Editing a nanobody against the flagellar protein FliT

The nanobody covered a largely helical face of FliT, a flagellar protein from an unclassified Pseudoalteromonas, where hydrophobic side chains lay among a few charged ones. All structures and outcomes here are unverified predictions from a structural model, not measurements.

Target sequence: MSAKLLSQLSHNLLKVKECAAYEDFDSAQSAIISVDNTIREVFSKPAELSEEDKVFLVNFLQQFDQVMLEINIKKADTAKELGVHMRTQKKINIYKSIK

Starting nanobody: QVQLVESGGGLVQAGGSLRLSCAASRRLSDFIAIAWFRQAPGKEREFVAKITIALDITTYGDSVKGRFTISRDKGKNTVYLQMDSLKPEDTAVYYCAAAESLAAGGIPEKWDYWGQGTQVTVSS

Folding the sequences together gives this model.
């Protein structure tokens, strides 16, 4: 039934956003896989979708793209901050080893 | 094995139109989505448009919304990008991409297959 599947899409996208906000990218990835599996099931029976369902899916896909872009930026920012931290710690250790 | 071949690029004056084609070696129904990206010299690859194959649902980048249209022929393995009201800023190599999973337009790394690209040059 399409209503149940569309509700699952909304729930899983919200879970993606929540996991990403806590920088739990592994859980976010699991939720993304759930979105992908659910969308495949929705697309396997396109004749069962009403015009209202299609309007929902247009909006959902736009939101999905925005959420994924935000996650990609946040992951890149986290990786950059970790790299800076590791380089800074290395410089501090070198200074400490010099008498 | 999947091959995507772009065609229809060329030189056009500002305000003009072009239509790009992407021919796939597999049925389009084997993919969740087909997209167009573009890359200008010295810039990162930019999302242009995507179409989800099962429902023909289209999504556009903000810079091309209202000017470009992605479409496909049912029964053919070809996706099109109609580009109207072209601007010099649209000058780029245009790439066709395909995904077997749901892929976000803003993240080129999530797309599984890529064409070789076709050059579009818009003169002022």
């Amino acid at each position: 039934m399409s209503a149940k599947l569309l509700s699952q899409l909304s729930h899983n996208l919200l879970k993606v956003k929540e996991c990403a906000a806590y920088e739990d990218f592994d859980s976010a990835q699991s939720a993304i896989i759930s979105v992908d599996n659910t969308i495949r099931e929705v697309f396997s029976k396109p004749a069962e979708l009403s015009e209202e369902d299609k309007v929902f899916l247009v909006n959902f896909l736009q939101q999905f793209d925005q959420v994924m872009l935000e996650i990609n930026i946040k992951k890149a920012d986290t990786a950059k901050e970790l790299g800076v931290h590791m380089r800074t710690q290395k410089k501090i250790n070198i200074y400490k080893s010099i008498k | 094995q999947v091959q995507l071949v772009e065609s229809g690029g060329g030189l056009v004056q500002a305000g003009g139109s072009l239509r790009l084609s992407c021919a796939a070696s597999r049925r389009l129904s084997d993919f969740i989505a087909i997209a167009w990206f573009r890359q200008a010299p010295g810039k990162e690859r930019e999302f242009v448009a995507k179409i989800t194959i099962a429902l023909d649902i289209t999504t556009y980048g903000d810079s091309v919304k209202g000017r470009f249209t992605i479409s496909r022929d049912k029964g053919k393995n070809t996706v099109y990008l109609q580009m109207d009201s072209l601007k010099p800023e649209d000058t780029a190599v245009y790439y066709c991409a395909a995904a077997e999973s749901l892929a976000a337009g803003g993240i080129p790394e999530k797309w599984d297959y890529w064409g070789q690209g076709t050059q579009v040059t818009v003169s002022s």

Numbering is sequential along each chain, not by an antibody scheme, and residues are the binder's unless marked as the target's. At the start, the CDR1 and CDR2 loops gathered around target Phe43, Lys50 formed a salt bridge with target Asp65, and CDR3 reached from target Asp36 to Asn72.

According to the structural model, I107Y decreased binding. In CDR3, tyrosine lay against target Met68 and Asn72 as isoleucine had, but Gly105 lost its backbone hydrogen bond to target Asp65. The larger ring may have nudged the loop.

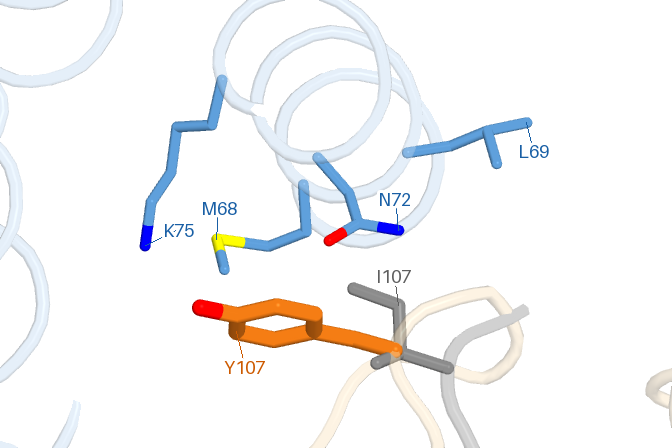
I107Y beside target Met68 and Asn72, with the old side chain gray, the new one orange and target residues blue. Dashes in these pictures mark polar contacts in a single prediction; the text follows the consensus of the predictions, so the two can differ.

The predicted verdict on G105L was that binding worsened. Leucine gave up this CDR3 position's backbone bond to target Asp65 and only grazed the surface, while Ala104 lost target Asp65 and Met68. A bulky, greasy group probably suited this acidic spot poorly.

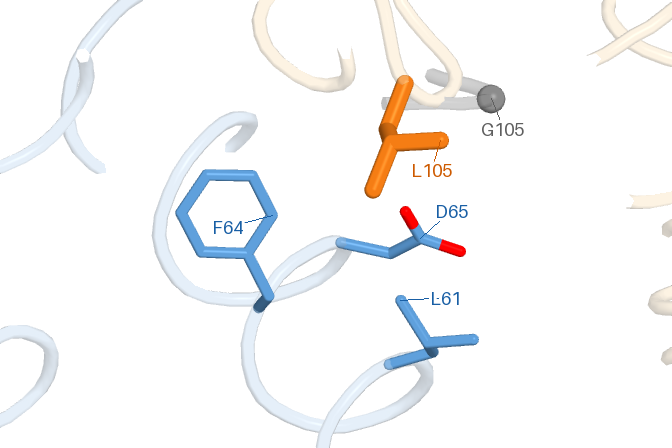
G105L with target Leu61, Phe64 and Asp65.

G105S was predicted to make a better binder than the best design so far, still the starting sequence. Serine kept the backbone bond to target Asp65 and added a side-chain hydrogen bond, as a small hydroxyl can to a carboxylate. That apparently outweighed some lost packing by Ile57 and Ala104, and the edit was carried forward.

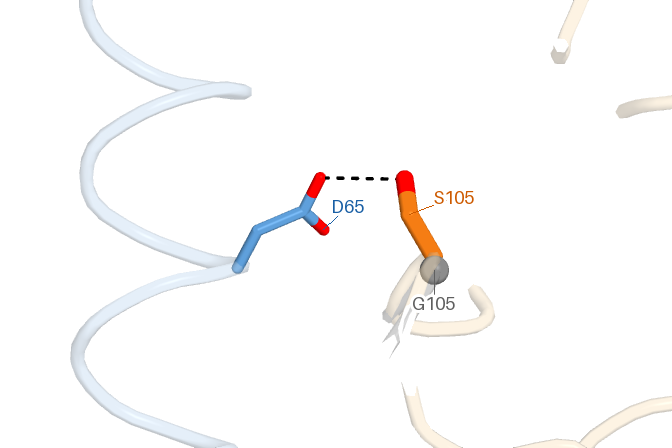
G105S with target Asp65.

For S105N, the model expected binding to fall. Asparagine still hydrogen-bonded to target Asp65 and rested against it, but the backbone bond disappeared. The longer amide probably fitted less neatly than serine's hydroxyl.

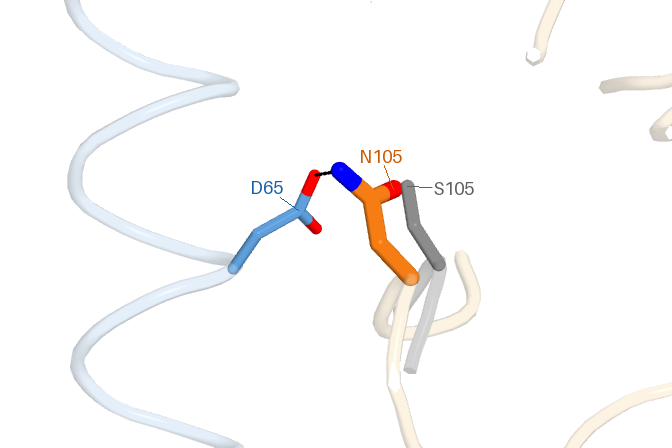
S105N with target Asp65.

As a variant of the best design so far, S105E was a weaker binder in the model. Glutamate replaced serine's hydrogen bonds with a negative charge close to target Asp65, making repulsion a likely cause. Ser105 stayed.

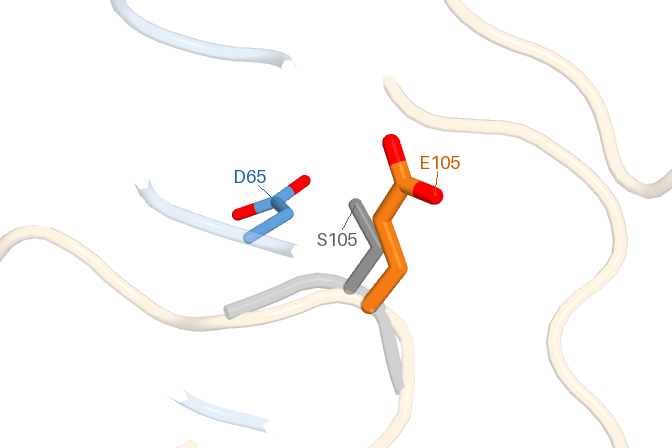
S105E with target Asp65.

The I32V mutant looked like a step backward in predicted binding. Ile32 in CDR1 had leaned on target Arg40 and Phe43, which valine, one carbon shorter, scarcely reached. Hydrophobic character without the length seemed insufficient.

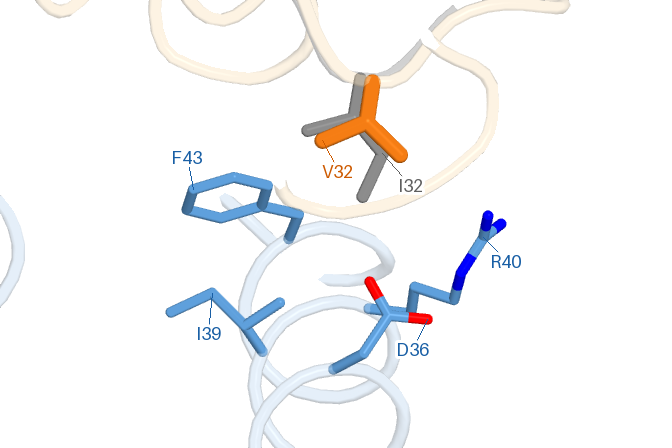
I32V with target Ile39, Arg40 and Phe43.

According to the model, L102H/A104R greatly decreased binding. In CDR3, Leu102 had nestled among target Ile39, Leu61 and Phe64, with a backbone bond to target Asp36, and Ala104 had touched target Met68. The new design could not be placed reliably. Polar groups plausibly suited this greasy patch badly, though neither edit could be blamed alone.

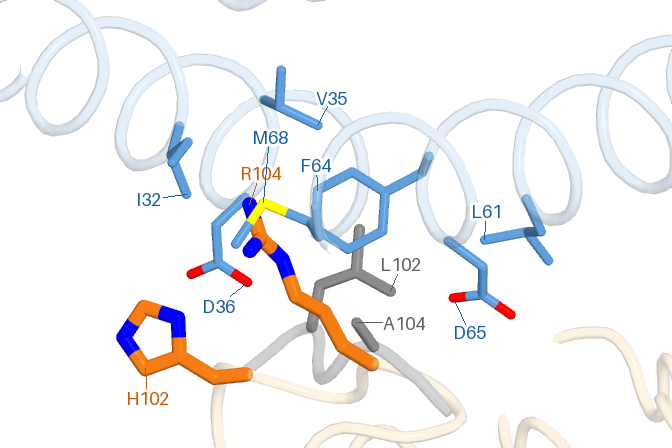
L102H/A104R laid onto the earlier design's pose, with target Asp36, Leu61, Phe64 and Met68.

The predicted verdict on K110N was that binding improved. Lysine at this CDR3 position had only brushed target Met68, whereas Asn110 made a backbone hydrogen bond to target Arg87. Ser101 gained a hydrogen bond to target Arg40, although Leu102 lost target Leu61. The benefit may have come from how the whole loop settled. K110N was kept alongside G105S.

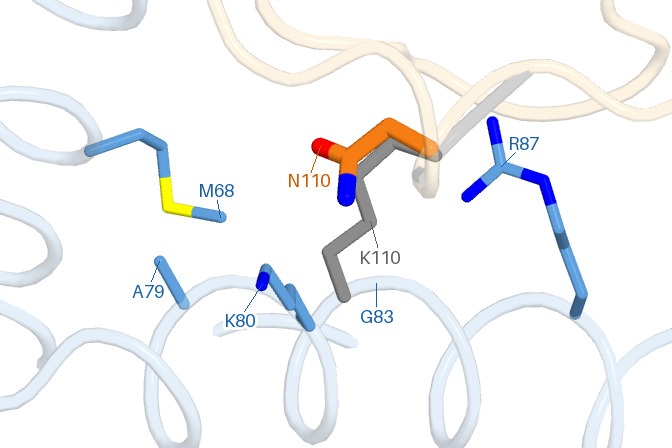
K110N with target Met68, Lys80 and Arg87, the old binder laid onto the new pose.

E109I was predicted to make a far poorer binder than the best design so far. Glu109 in CDR3 had formed a salt bridge with target Lys80, and uncharged isoleucine found no stable partner. The binder shifted, losing bonds from Ser101 and the Ser105 backbone, and new hydrophobic contacts elsewhere apparently did not compensate.

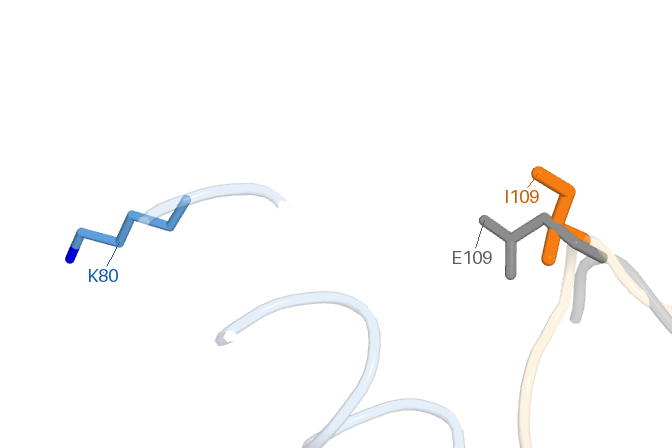
E109I with target Lys80.

For K50P/I107V, the model expected binding to fall sharply. No trustworthy arrangement of the complex emerged. Proline could not supply Lys50's salt bridge to target Asp65 and may have distorted CDR2, while valine offered less bulk toward target Met68 and Asn72. Their separate effects remained unknown.

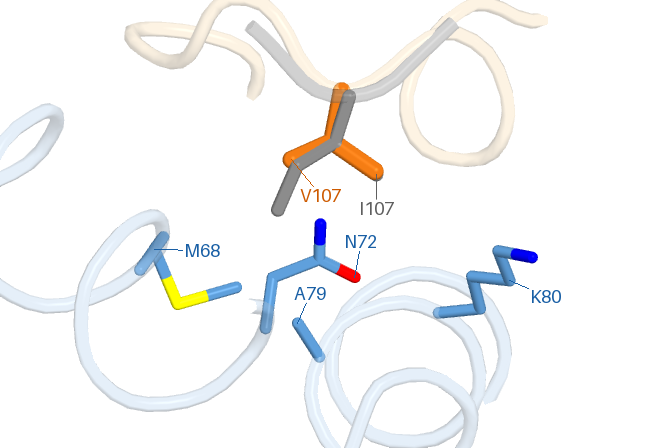
I107V laid onto the earlier design's pose, with target Met68 and Asn72.

As a variant of the best design so far, L102I was computed to bind about equally well. Isoleucine kept the backbone bond to target Asp36 and traded packing against target Phe64 for Asp36, Ile39 and Leu61. The binder moved, gaining packing elsewhere but losing hydrogen bonds. The patch seemed to accept either aliphatic shape, and Leu102 stayed.

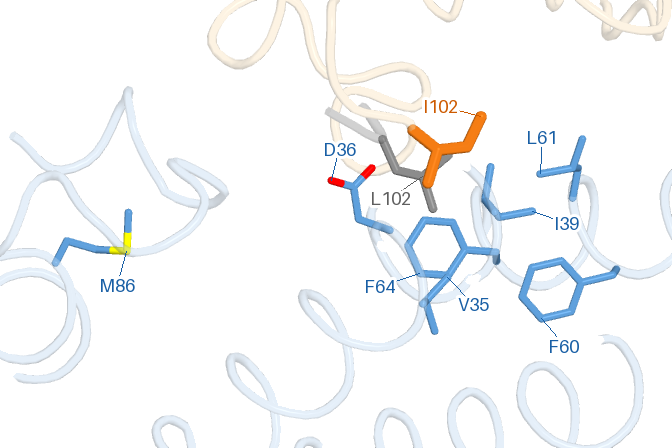
L102I with target Asp36, Ile39, Leu61 and Phe64.

The A104K mutant looked like a large step backward in the model. Alanine had sat against target Phe64 and Met68, whereas lysine held no lasting contact, and the binder shifted and lost hydrogen bonds. A long, charged side chain probably did not fit there, consistent with the earlier design containing A104R.

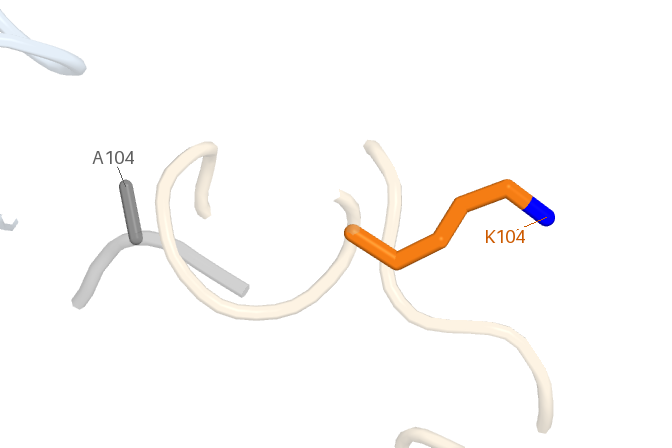
A104K with the old binder laid onto the new pose and no target residue close enough to draw.

According to the model, T59K/L102Q greatly decreased binding. In CDR2, Thr59 had hardly reached target Asp65, and lysine gained a salt bridge to it. Gln102 kept the backbone bond to target Asp36 and lay against target Ile39 and Phe64, but the binder moved and Leu55 lost target Pro46. Burying a polar amide may have been costly, though neither edit was tested alone.

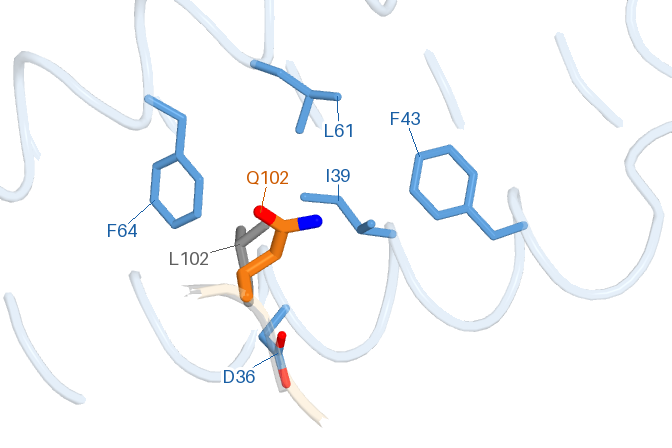
L102Q with target Asp36, Ile39 and Phe64, the old binder laid onto the new pose.

The predicted verdict on D112E was that binding held steady. The longer acid in CDR3 still touched target Arg87 but lost the salt bridge, while Glu109 gained a backbone bond to that arginine and Ser101 lost target Arg40. These changes may have roughly cancelled, and Asp112 stayed.

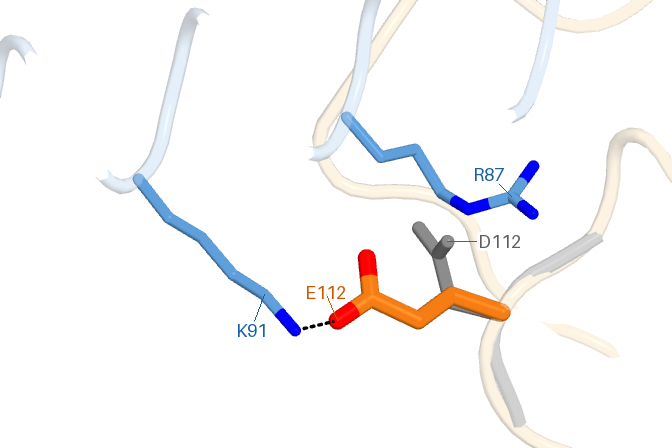
D112E with target Arg87 and Lys91.

T52Y/G106K was predicted to make a better binder than the best design so far. In CDR2, tyrosine kept threonine's contact with target Phe43 and also reached target Leu61, plausibly covering more hydrophobic surface. In CDR3, Gly106 had skimmed target Leu69, while lysine lay against the oppositely charged target Asp65 without a salt bridge. Leu102 regained target Leu61, and Ser105 met target Met68 but lost its backbone bond. Both edits were carried forward, with the credit unresolved.

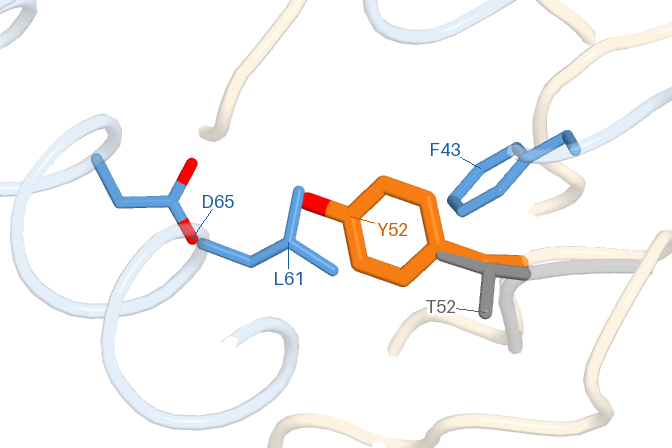
T52Y with target Phe43, Leu61 and Asp65.

For L55G, the model expected binding to fall. Leu55 in CDR2 had covered target Phe43, Pro46 and Leu49, while glycine made only glancing contact with target Leu49 and Lys54. The binder shifted, and Ile57 and Leu102 both lost target Leu61, suggesting that Leu55 had helped seat the wider interface.

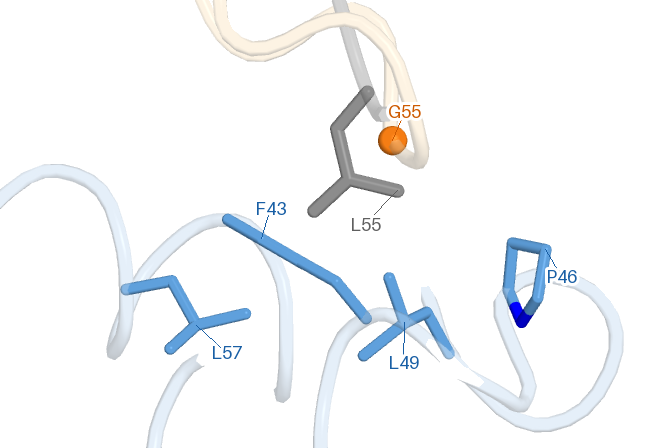
L55G with target Phe43, Pro46 and Leu49.

The best design overall carried T52Y/G105S/G106K/K110N. It was predicted to bind far better than the start, with a confidently modelled interface.

Final nanobody: QVQLVESGGGLVQAGGSLRLSCAASRRLSDFIAIAWFRQAPGKEREFVAKIYIALDITTYGDSVKGRFTISRDKGKNTVYLQMDSLKPEDTAVYYCAAAESLAASKIPENWDYWGQGTQVTVSS

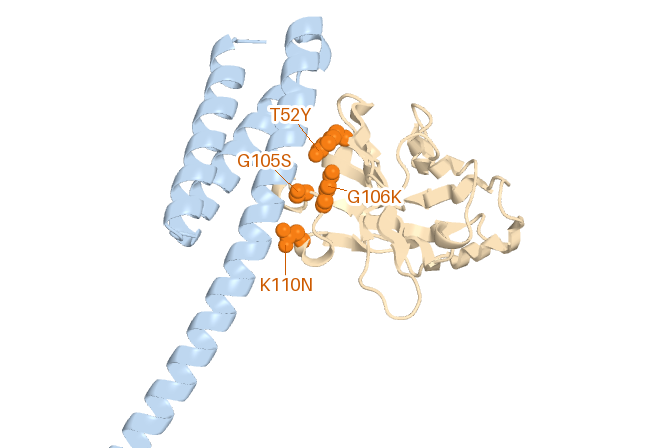
The final complex, with the target pale blue, the binder pale orange and side chains that differ from the start as orange spheres.

The predictions favored hydrophobic cover for the target's Phe43, Leu61 and their neighbors, supplied by Ile32, Tyr52, Ala54, Leu55 and Ile57. They also favored leucine or isoleucine at 102, alanine over lysine at 104, and Ile107 against target Met68 and Asn72. Around target Asp65, the preferred combination was Lys50 for the salt bridge, a small hydrogen-bond donor in Ser105, and Lys106 alongside. Glu109 and Asn110 were favored too, although neither was among the final design's main contacts.

The changes to avoid, by these predictions, were shortening Ile32 or Leu55, placing tyrosine at 107, putting bulk or negative charge at 105, and swapping the acid at 109 for a hydrophobic group. Polar side chains at 102 and proline at 50 also looked unfavorable, though that evidence came only from paired edits.